The starting design is a 64-residue minibinder whose two helices lie across the strands and neighbouring loops of its target, a hotdog fold thioesterase from Bacillaceae.

Starting design: HHHHESESEEEYRRSRDQFERMSRMFREQNRDMKRRKREGNYNPEEGREYFRRQLREFEEESQR

Target: METNISTIYDRVRTDFETSPFFNLLGFELRSITEDEVILELPIERKLLNTHGSLHGGVYATMIDNIISLKMRSMIGSPVITINLTINYIAPITSGKVIAKAFVYGEGKRTKMGEGVVMDENGKLLAKGSGTFKVIKSKEQ

This is the structural model for those sequences.
């Protein structure tokens, strides 16, 4: 199996799309390309907090996933979350949310990124930042 | 023609424009970062600060 940009995107997509937790929440990977990664989530009743708005934990998971997706698409290696800080900006009760991320940082072993969650009209609902450790994929 | 667009329609149009601007900002930041890395003049701290400044503007627009 050859390692190239296309193979990296396919591997990352497969890893996330076969993840039980990813599927439990209903995440949909809309796009994974050189220029962008887009993660979407249709809002279903099971995702709502006790007040009928999208649960804070769902925002956090979405931001963690989008930063990880973007980071893995760029470097081809798995990452593990070290920390994540989330700011909740506005509630949403129905429809769909969309996430995008920007990854920066020069460390070989530690990368940093930021992500946002928006509604379909671009209204900012949450933002977060995190630090991730690069885990080497090992086979000889 | 000055009553063409209701307050709700104007808000929707403004929000759609915001989504397109934010999406463009992410793509441009990613491309700029890659270019600067290739040229050997990328500073992650400067990149982070610029990104956060841009995001703060979007955040403030969302709260109006």
């Amino acid at each position: 199996m050859e390692t190239n940009i296309s193979t990296i995107y396919d591997r990352v997509r497969t890893d996330f799309e076969t993840s039980p937790f990813f599927n439990l929440l209903g995440f949909e990977l809309r796009s994974i390309t050189e220029d962008e990664v887009i993660l979407e989530l249709p809002i279903e009743r099971k995702l709502l907090n006790t007040h009928g708005s999208l649960h804070g934990g769902v925002y956090a998971t979405m931001i963690d996933n989008i930063i990880s997706l973007k980071m893995r698409s760029m470097i081809g290696s798995p990452v593990i979350t070290i920390n994540l800080t989330i700011n909740y900006i506005a509630p949403i009760t129905s429809g769909k949310v969309i996430a995008k991320a920007f990854v920066y940082g020069e460390g070989k072993r530690t990368k940093m990124g930021e992500g946002v969650v928006m509604d379909e009209n671009g209204k900012l609902l949450a933002k977060g930042s995190g630090t991730f450790k690069v885990i080497k994929s090992k086979e000889q | 023609h000055h009553h063409h667009e209701s307050e709700s329609e104007e808000e929707y149009r403004r929000s759609r424009d915001q989504f397109e601007r934010m999406s463009r900002m992410f793509r441009e930041q990613n491309r700029d970062m890659k270019r600067r890395k290739r040229e050997g003049n990328y500073n992650p701290e400067e990149g982070r600060e610029y990104f956060r400044r841009q995001l703060r503007e979007f955040e403030e627009e969302s709260q109006r």

Nothing here comes from an assay: structures and effects on binding are all computed.

On the binder's first helix, F19, M22 and F26 cover a largely nonpolar patch that includes target I98, F102, V116 and M118. On the second, F51 and L55 reach target F102 and V116. Binder R27, R52 and E59 form salt bridges with target E36, E114 and K127, respectively. Each step modifies the reference, meaning the best design so far.

Step 1 is Y42R. Following this substitution, the binder is predicted to bind less tightly. Y42 sits in the loop between the helices and rests on target Y104, whereas the arginine variant has no reliable placement. A flexible, charged chain may be a poor replacement for that aromatic contact.

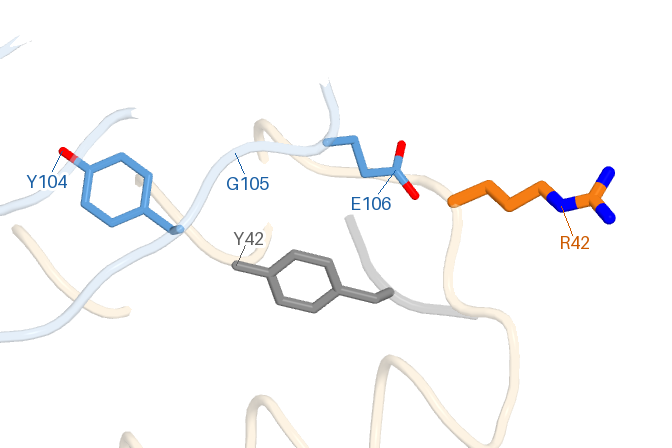
Y42R overlaid on the earlier pose near target Y104, G105 and E106, with the old side chain gray, the new one orange and target residues blue. The close-ups each come from a single predicted structure, whose polar contacts are dashed; the text counts only contacts that most of the models share.

Step 2 is S62F. Judged against the reference, it confers diminished predicted binding. S62, late in the second helix, only grazes target K123 and L124. With phenylalanine the binding mode becomes uncertain, perhaps because there is too little room for a ring.

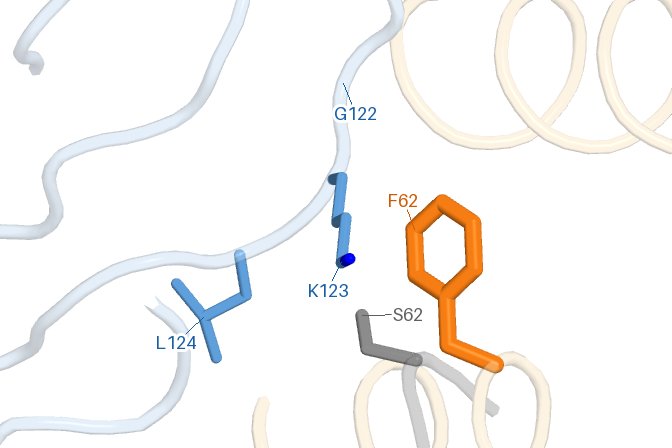
S62F beside target G122, K123 and L124.

Step 3 combines F26H, K34V and Q63R. This variant is expected to bind less tightly than the reference. Binder F26 lies against target K100, A101, F102 and V116, binder K34 pairs with target E34, and binder Q63 just reaches target I89. No convincing complex emerges afterwards. A more polar ring at 26 is a plausible cause, but the three effects cannot be separated.

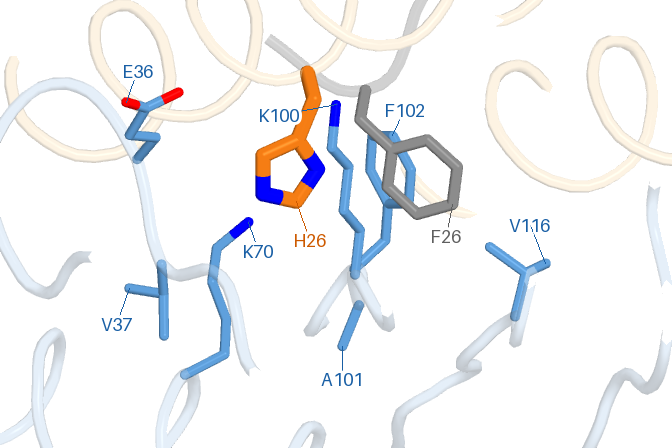
F26H among target residues including K100, A101, F102 and V116.

Step 4 is G47M, which makes for a far better predicted binder. Glycine in the second helix hardly reaches target F102, while methionine settles against the ring. It probably fills a gap, and it also favors a helix more than glycine does. Elsewhere, binder Q18 and S62 gain packing with target G122 and L124, and binder Y42 hydrogen-bonds to the backbone of target G105. This becomes the reference.

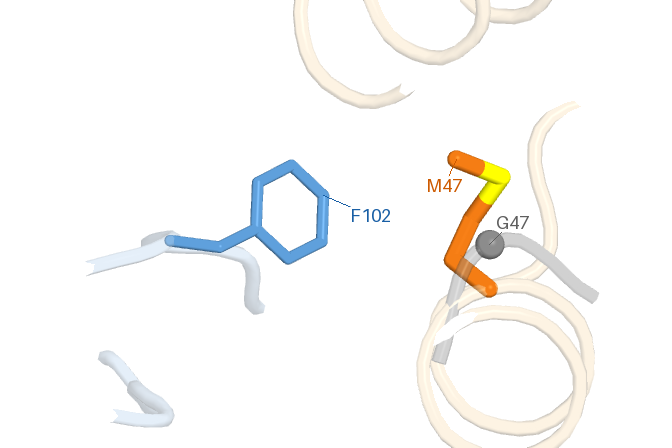
G47M next to target F102.

Step 5 is Q29D. Adding it is expected to make binding much weaker. Q29, on the first helix, leans on target F102, and the aspartate variant cannot be placed with confidence. A short, charged side chain is probably costly beside that nonpolar ring.

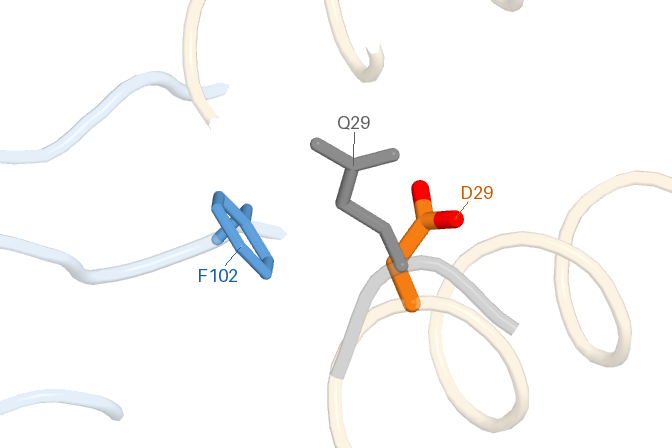
Q29D next to target F102.

Step 6 combines R48T, R52G and F58Y. Carrying these, the binder is predicted to be far weaker than the reference. All three lie on the second helix: R48 contacts target Y104, R52 makes a salt bridge to target E114 and a hydrogen bond to target S129, and F58 skims target L124. The variant has no dependable pose. Losing the arginine contacts and putting glycine in a helix could both contribute.

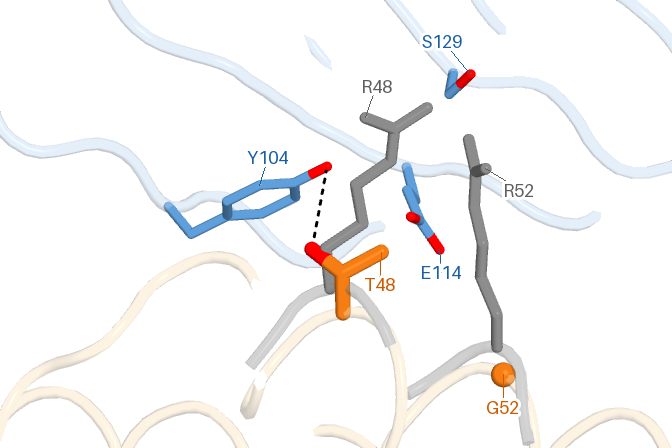
R48T and R52G with target Y104, E114 and S129.

Step 7 is Q18T. Following it, the binder is predicted to bind more tightly. Both side chains rest on target G122 from the first helix, and binder F19 gains a contact with target N121. The shorter threonine may let the helix sit more snugly against this target loop. Q18T joins G47M in the reference.

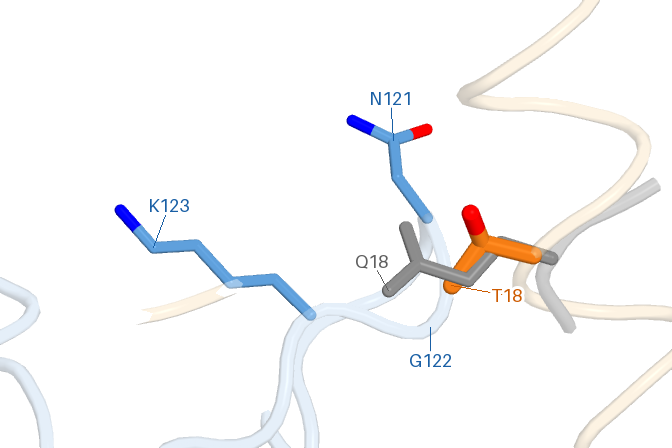
Q18T beside target N121, G122 and K123.

Step 8 is M33A. Judged against the reference, it confers essentially no change in computed binding. Alanine keeps this first-helix position's contact with target F102, so methionine's length appears dispensable. Binder S23 gains a hydrogen bond to target K100 and binder R52 gains packing with target E114, without net benefit. The reference keeps M33.

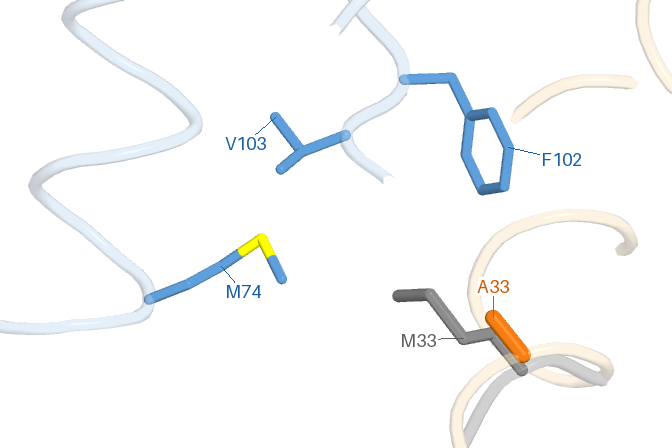
M33A with target M74, F102 and V103.

Step 9 combines S15A, Q29A and P44A. The variant is expected to bind about as well as the reference. Position 15 sits more fully against target N121, and A29 still touches target F102. Position 44, at the start of the second helix, trades packing against target G105 for glancing contacts with target Y104, G105 and M112. The set is not kept, but it suggests that aspartate's trouble at 29 is its charge or poor helix propensity, more than the loss of glutamine.

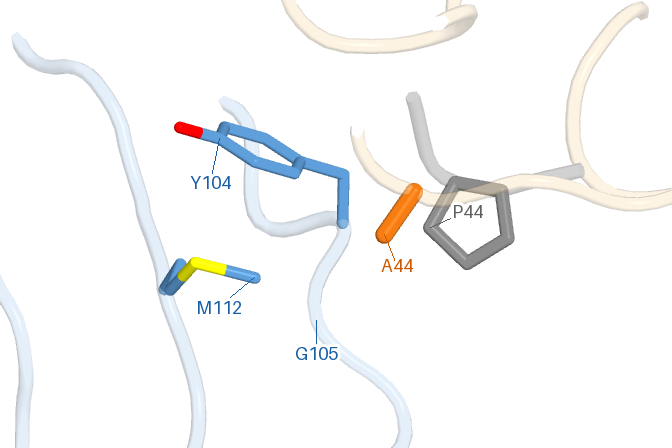
P44A with target Y104, G105 and M112.

Step 10 combines F26P, E59D and S62G, which make for a far worse predicted binder. In the reference, F26 occupies the central patch, E59 bridges to target K127, and S62 hydrogen-bonds to the backbone of target L124. The variant finds no trustworthy placement. Proline could kink the first helix, aspartate may fall short of the lysine, and glycine could fray the second helix.

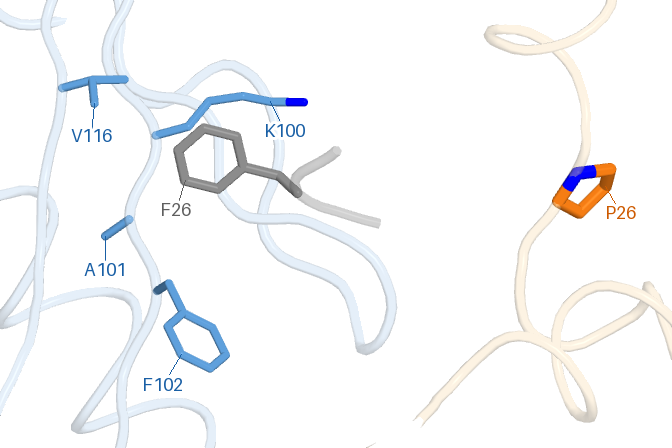
F26P overlaid on the earlier pose, with target K100, A101, F102 and V116.

Step 11 combines F26P, F58I, E59D and S62A. Adding them is predicted to make binding much weaker. The same three contact positions change, along with F58 at the edge of target L124, and the pose is again unresolved. Avoiding glycine at 62 brings no rescue, which casts suspicion on the shared F26P and E59D without isolating either.

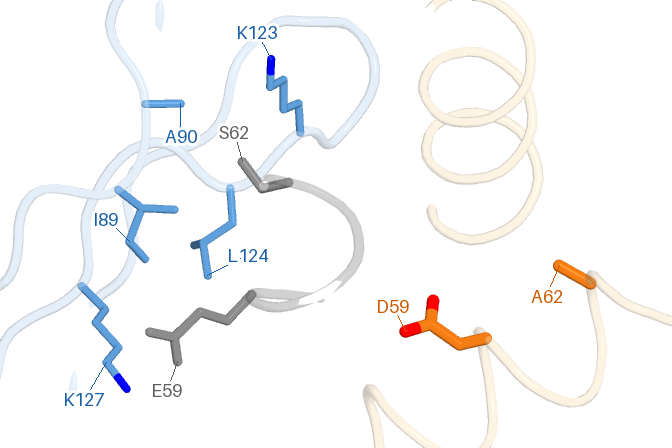
E59D and S62A overlaid on the earlier pose, near target I89, K123, L124 and K127.

Step 12 is P44A alone. Carrying it, the binder is predicted to be much the same as the reference. Proline's contact with target G105 gives way to a light brush with target Y104 and G105, while binder R52 gains packing with target E114. Proline seems inessential here, and the reference is unchanged.

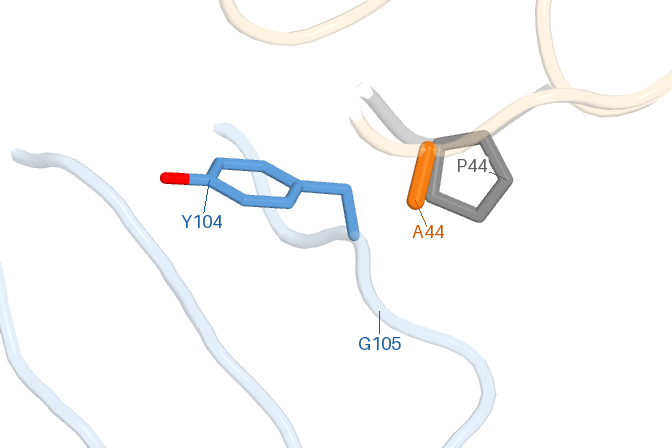
P44A beside target Y104 and G105.

Step 13 is F19I. Following it, the binder is expected to bind far less tightly. Phenylalanine spans target I98, M118, N121 and G122, but isoleucine reaches only target E120 and N121 in the loop. Binder M22 and S62 also lose their packing with target L124, although binder S15 gains a hydrogen bond to target N121. The beta-branched side chain seems unable to reach the nonpolar strand surface.

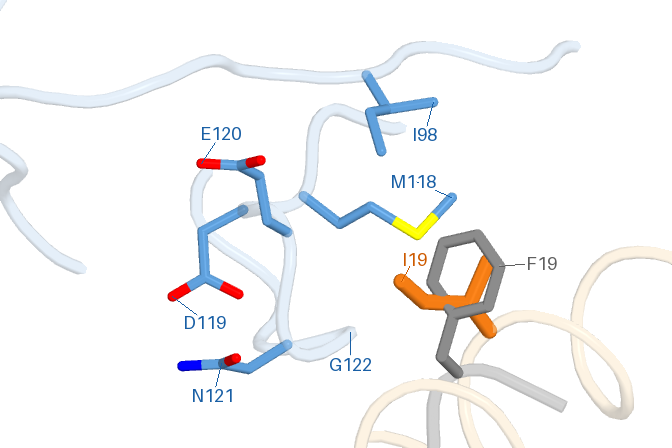
F19I with target I98, M118 and the D119 to G122 loop.

Step 14 combines S23F, Q29A and P44A. Judged against the reference, they confer improved predicted binding. S23 on the first helix scarcely meets target K100, whereas F23 covers target I38, K100 and M118. A29 and A44 maintain the contacts with target F102 and G105. Binder F19 exchanges target I98 for E120, and binder R52 gains packing with target E114. Since the alanines look neutral in steps 9 and 12, the added nonpolar surface at 23 is the likeliest cause, though it is not tested alone. All three are carried forward.

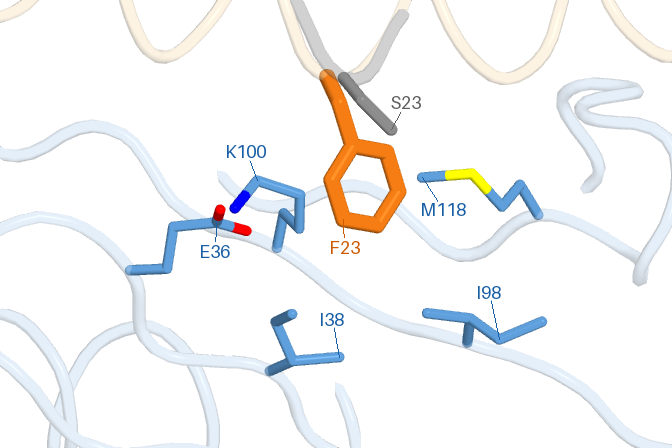
S23F with target E36, I38, I98, K100 and M118.

Step 15 is F26R. This variant is expected to bind far less tightly than the reference. The ring's seat on target K100, A101, F102 and V116 gives way to an uncertain pose. Arginine would bring a positive charge onto a mostly nonpolar site beside a lysine, and this single substitution shows that position 26 matters in its own right.

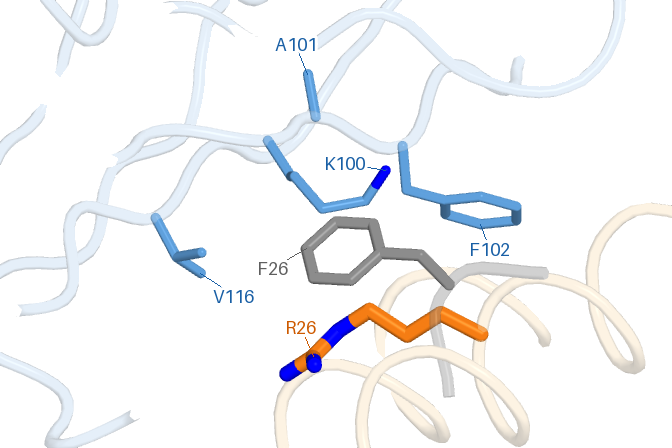
F26R overlaid on the earlier pose, with target K100, A101, F102 and V116.

Step 16 combines H3A, F19L, N30D and R38E, which make for a better predicted binder. L19 keeps target M118 and G122 while releasing target E120 and N121, and binder F23 extends to target I98. Position 30 on the first helix swaps contact with target F102 for a salt bridge to target K70. Binder positions 3 and 38 have no persistent target contact before or after. The new charge pair and leucine's fit are both plausible contributors, but neither is isolated. All four enter the reference.

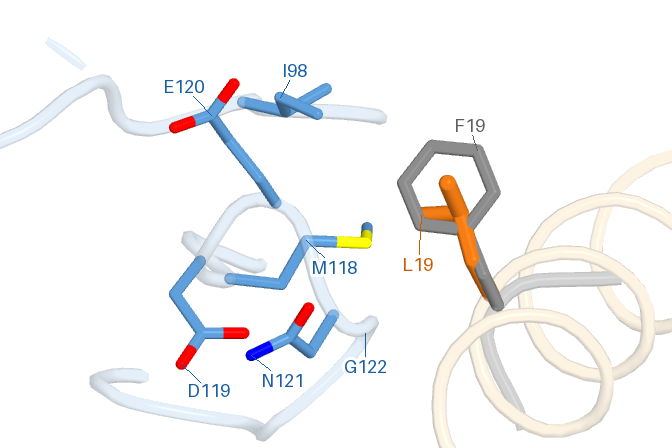
F19L with target I98, M118 and the D119 to G122 loop.

Step 17 is E9P. Adding it is expected to leave binding about the same. Neither residue makes lasting contact with the target, and proline is probably tolerated because it sits early in the first helix, away from the interface. It is not kept.

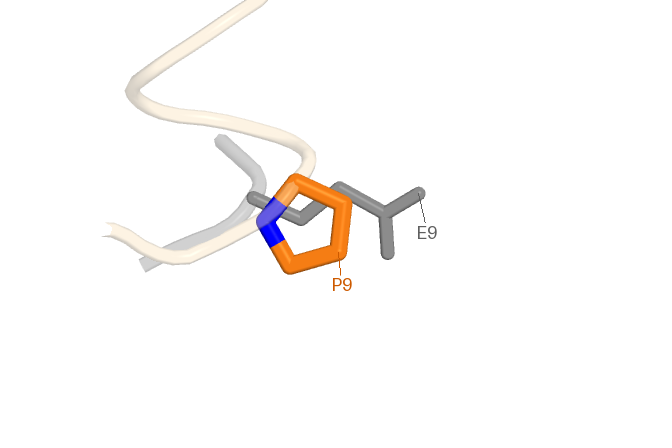
E9P, with no target residue close enough to draw.

Step 18 is S15A. Carrying it, the binder is predicted to be essentially no different from the reference. Either small side chain rests on target N121, so the hydroxyl appears unnecessary. Binder A44 picks up a contact with target Y104 to no evident effect, and S15 stays.

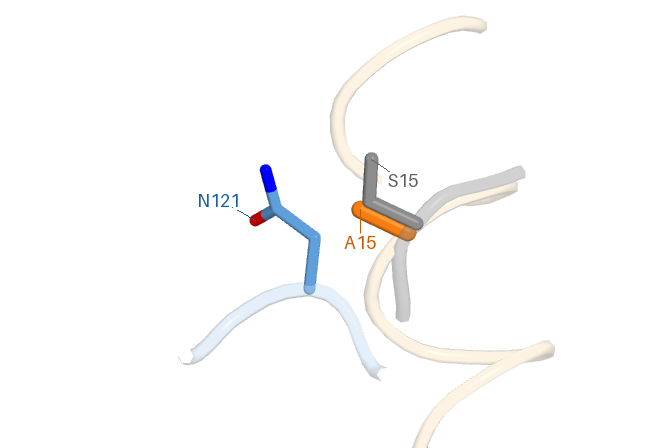
S15A beside target N121.

Step 19 is L55D. Following it, the binder is predicted to bind far less tightly. L55, in the middle of the second helix, nestles among target V116, L124 and K127, and the aspartate variant has no credible placement. Losing that packing and burying a carboxylate probably outweigh any attraction to the lysine.

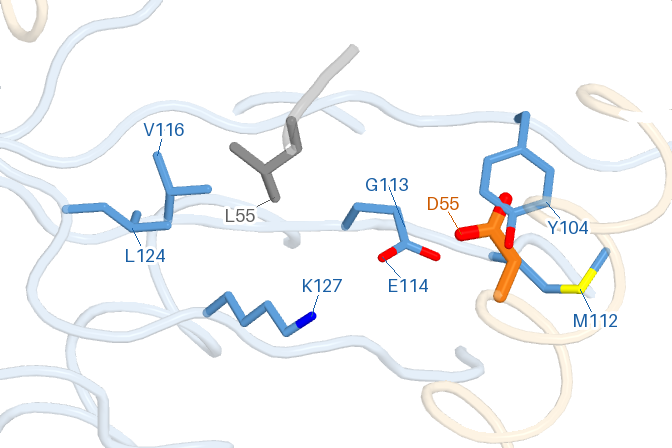
L55D overlaid on the earlier pose, near target E114, V116, L124 and K127.

The best design overall comes from step 16 and carries H3A, Q18T, F19L, S23F, Q29A, N30D, R38E, P44A and G47M. It is predicted to bind far better than the start, with a confidently modelled interface.

Final design: HHAHESESEEEYRRSRDTLERMFRMFREADRDMKRRKEEGNYNAEEMREYFRRQLREFEEESQR

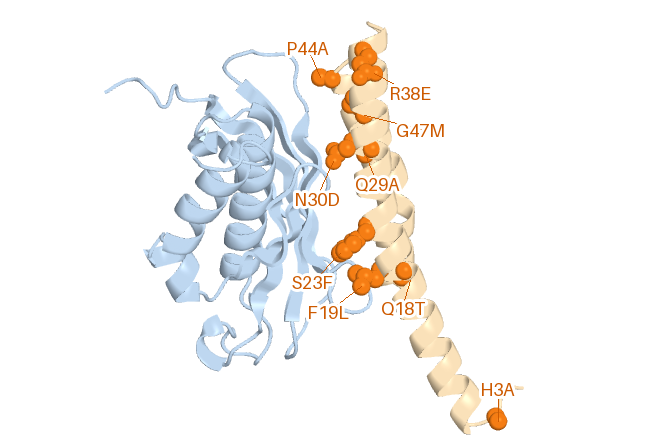
The final complex, with the target pale blue, the binder pale orange and side chains that differ from the start as orange spheres.

For this target, the predictions favor broad nonpolar coverage of the strands. That means phenylalanine at binder position 26 over target F102 and V116, methionine at 47 against target F102, leucine at 55 between target V116 and L124, and probably phenylalanine at 23 near target I38 and M118. Position 19 does well with a side chain that reaches target M118, as phenylalanine and leucine do in their respective designs. Threonine suits 18, while 15, 29, 33 and 44 tolerate alanine.

Around this core, the favored design keeps tyrosine at 42 and serine at 62, both hydrogen-bonded to the target backbone. It also pairs binder R27, D30, R52 and E59 with target E36, K70, E114 and K127, though none of these bridges is tested alone. The predictions argue against charge at the packing sites (F26R, Q29D, Y42R, L55D), isoleucine at 19 and a bulky ring at 62. Less directly, they also disfavor proline or glycine within the helical stretches that face the target.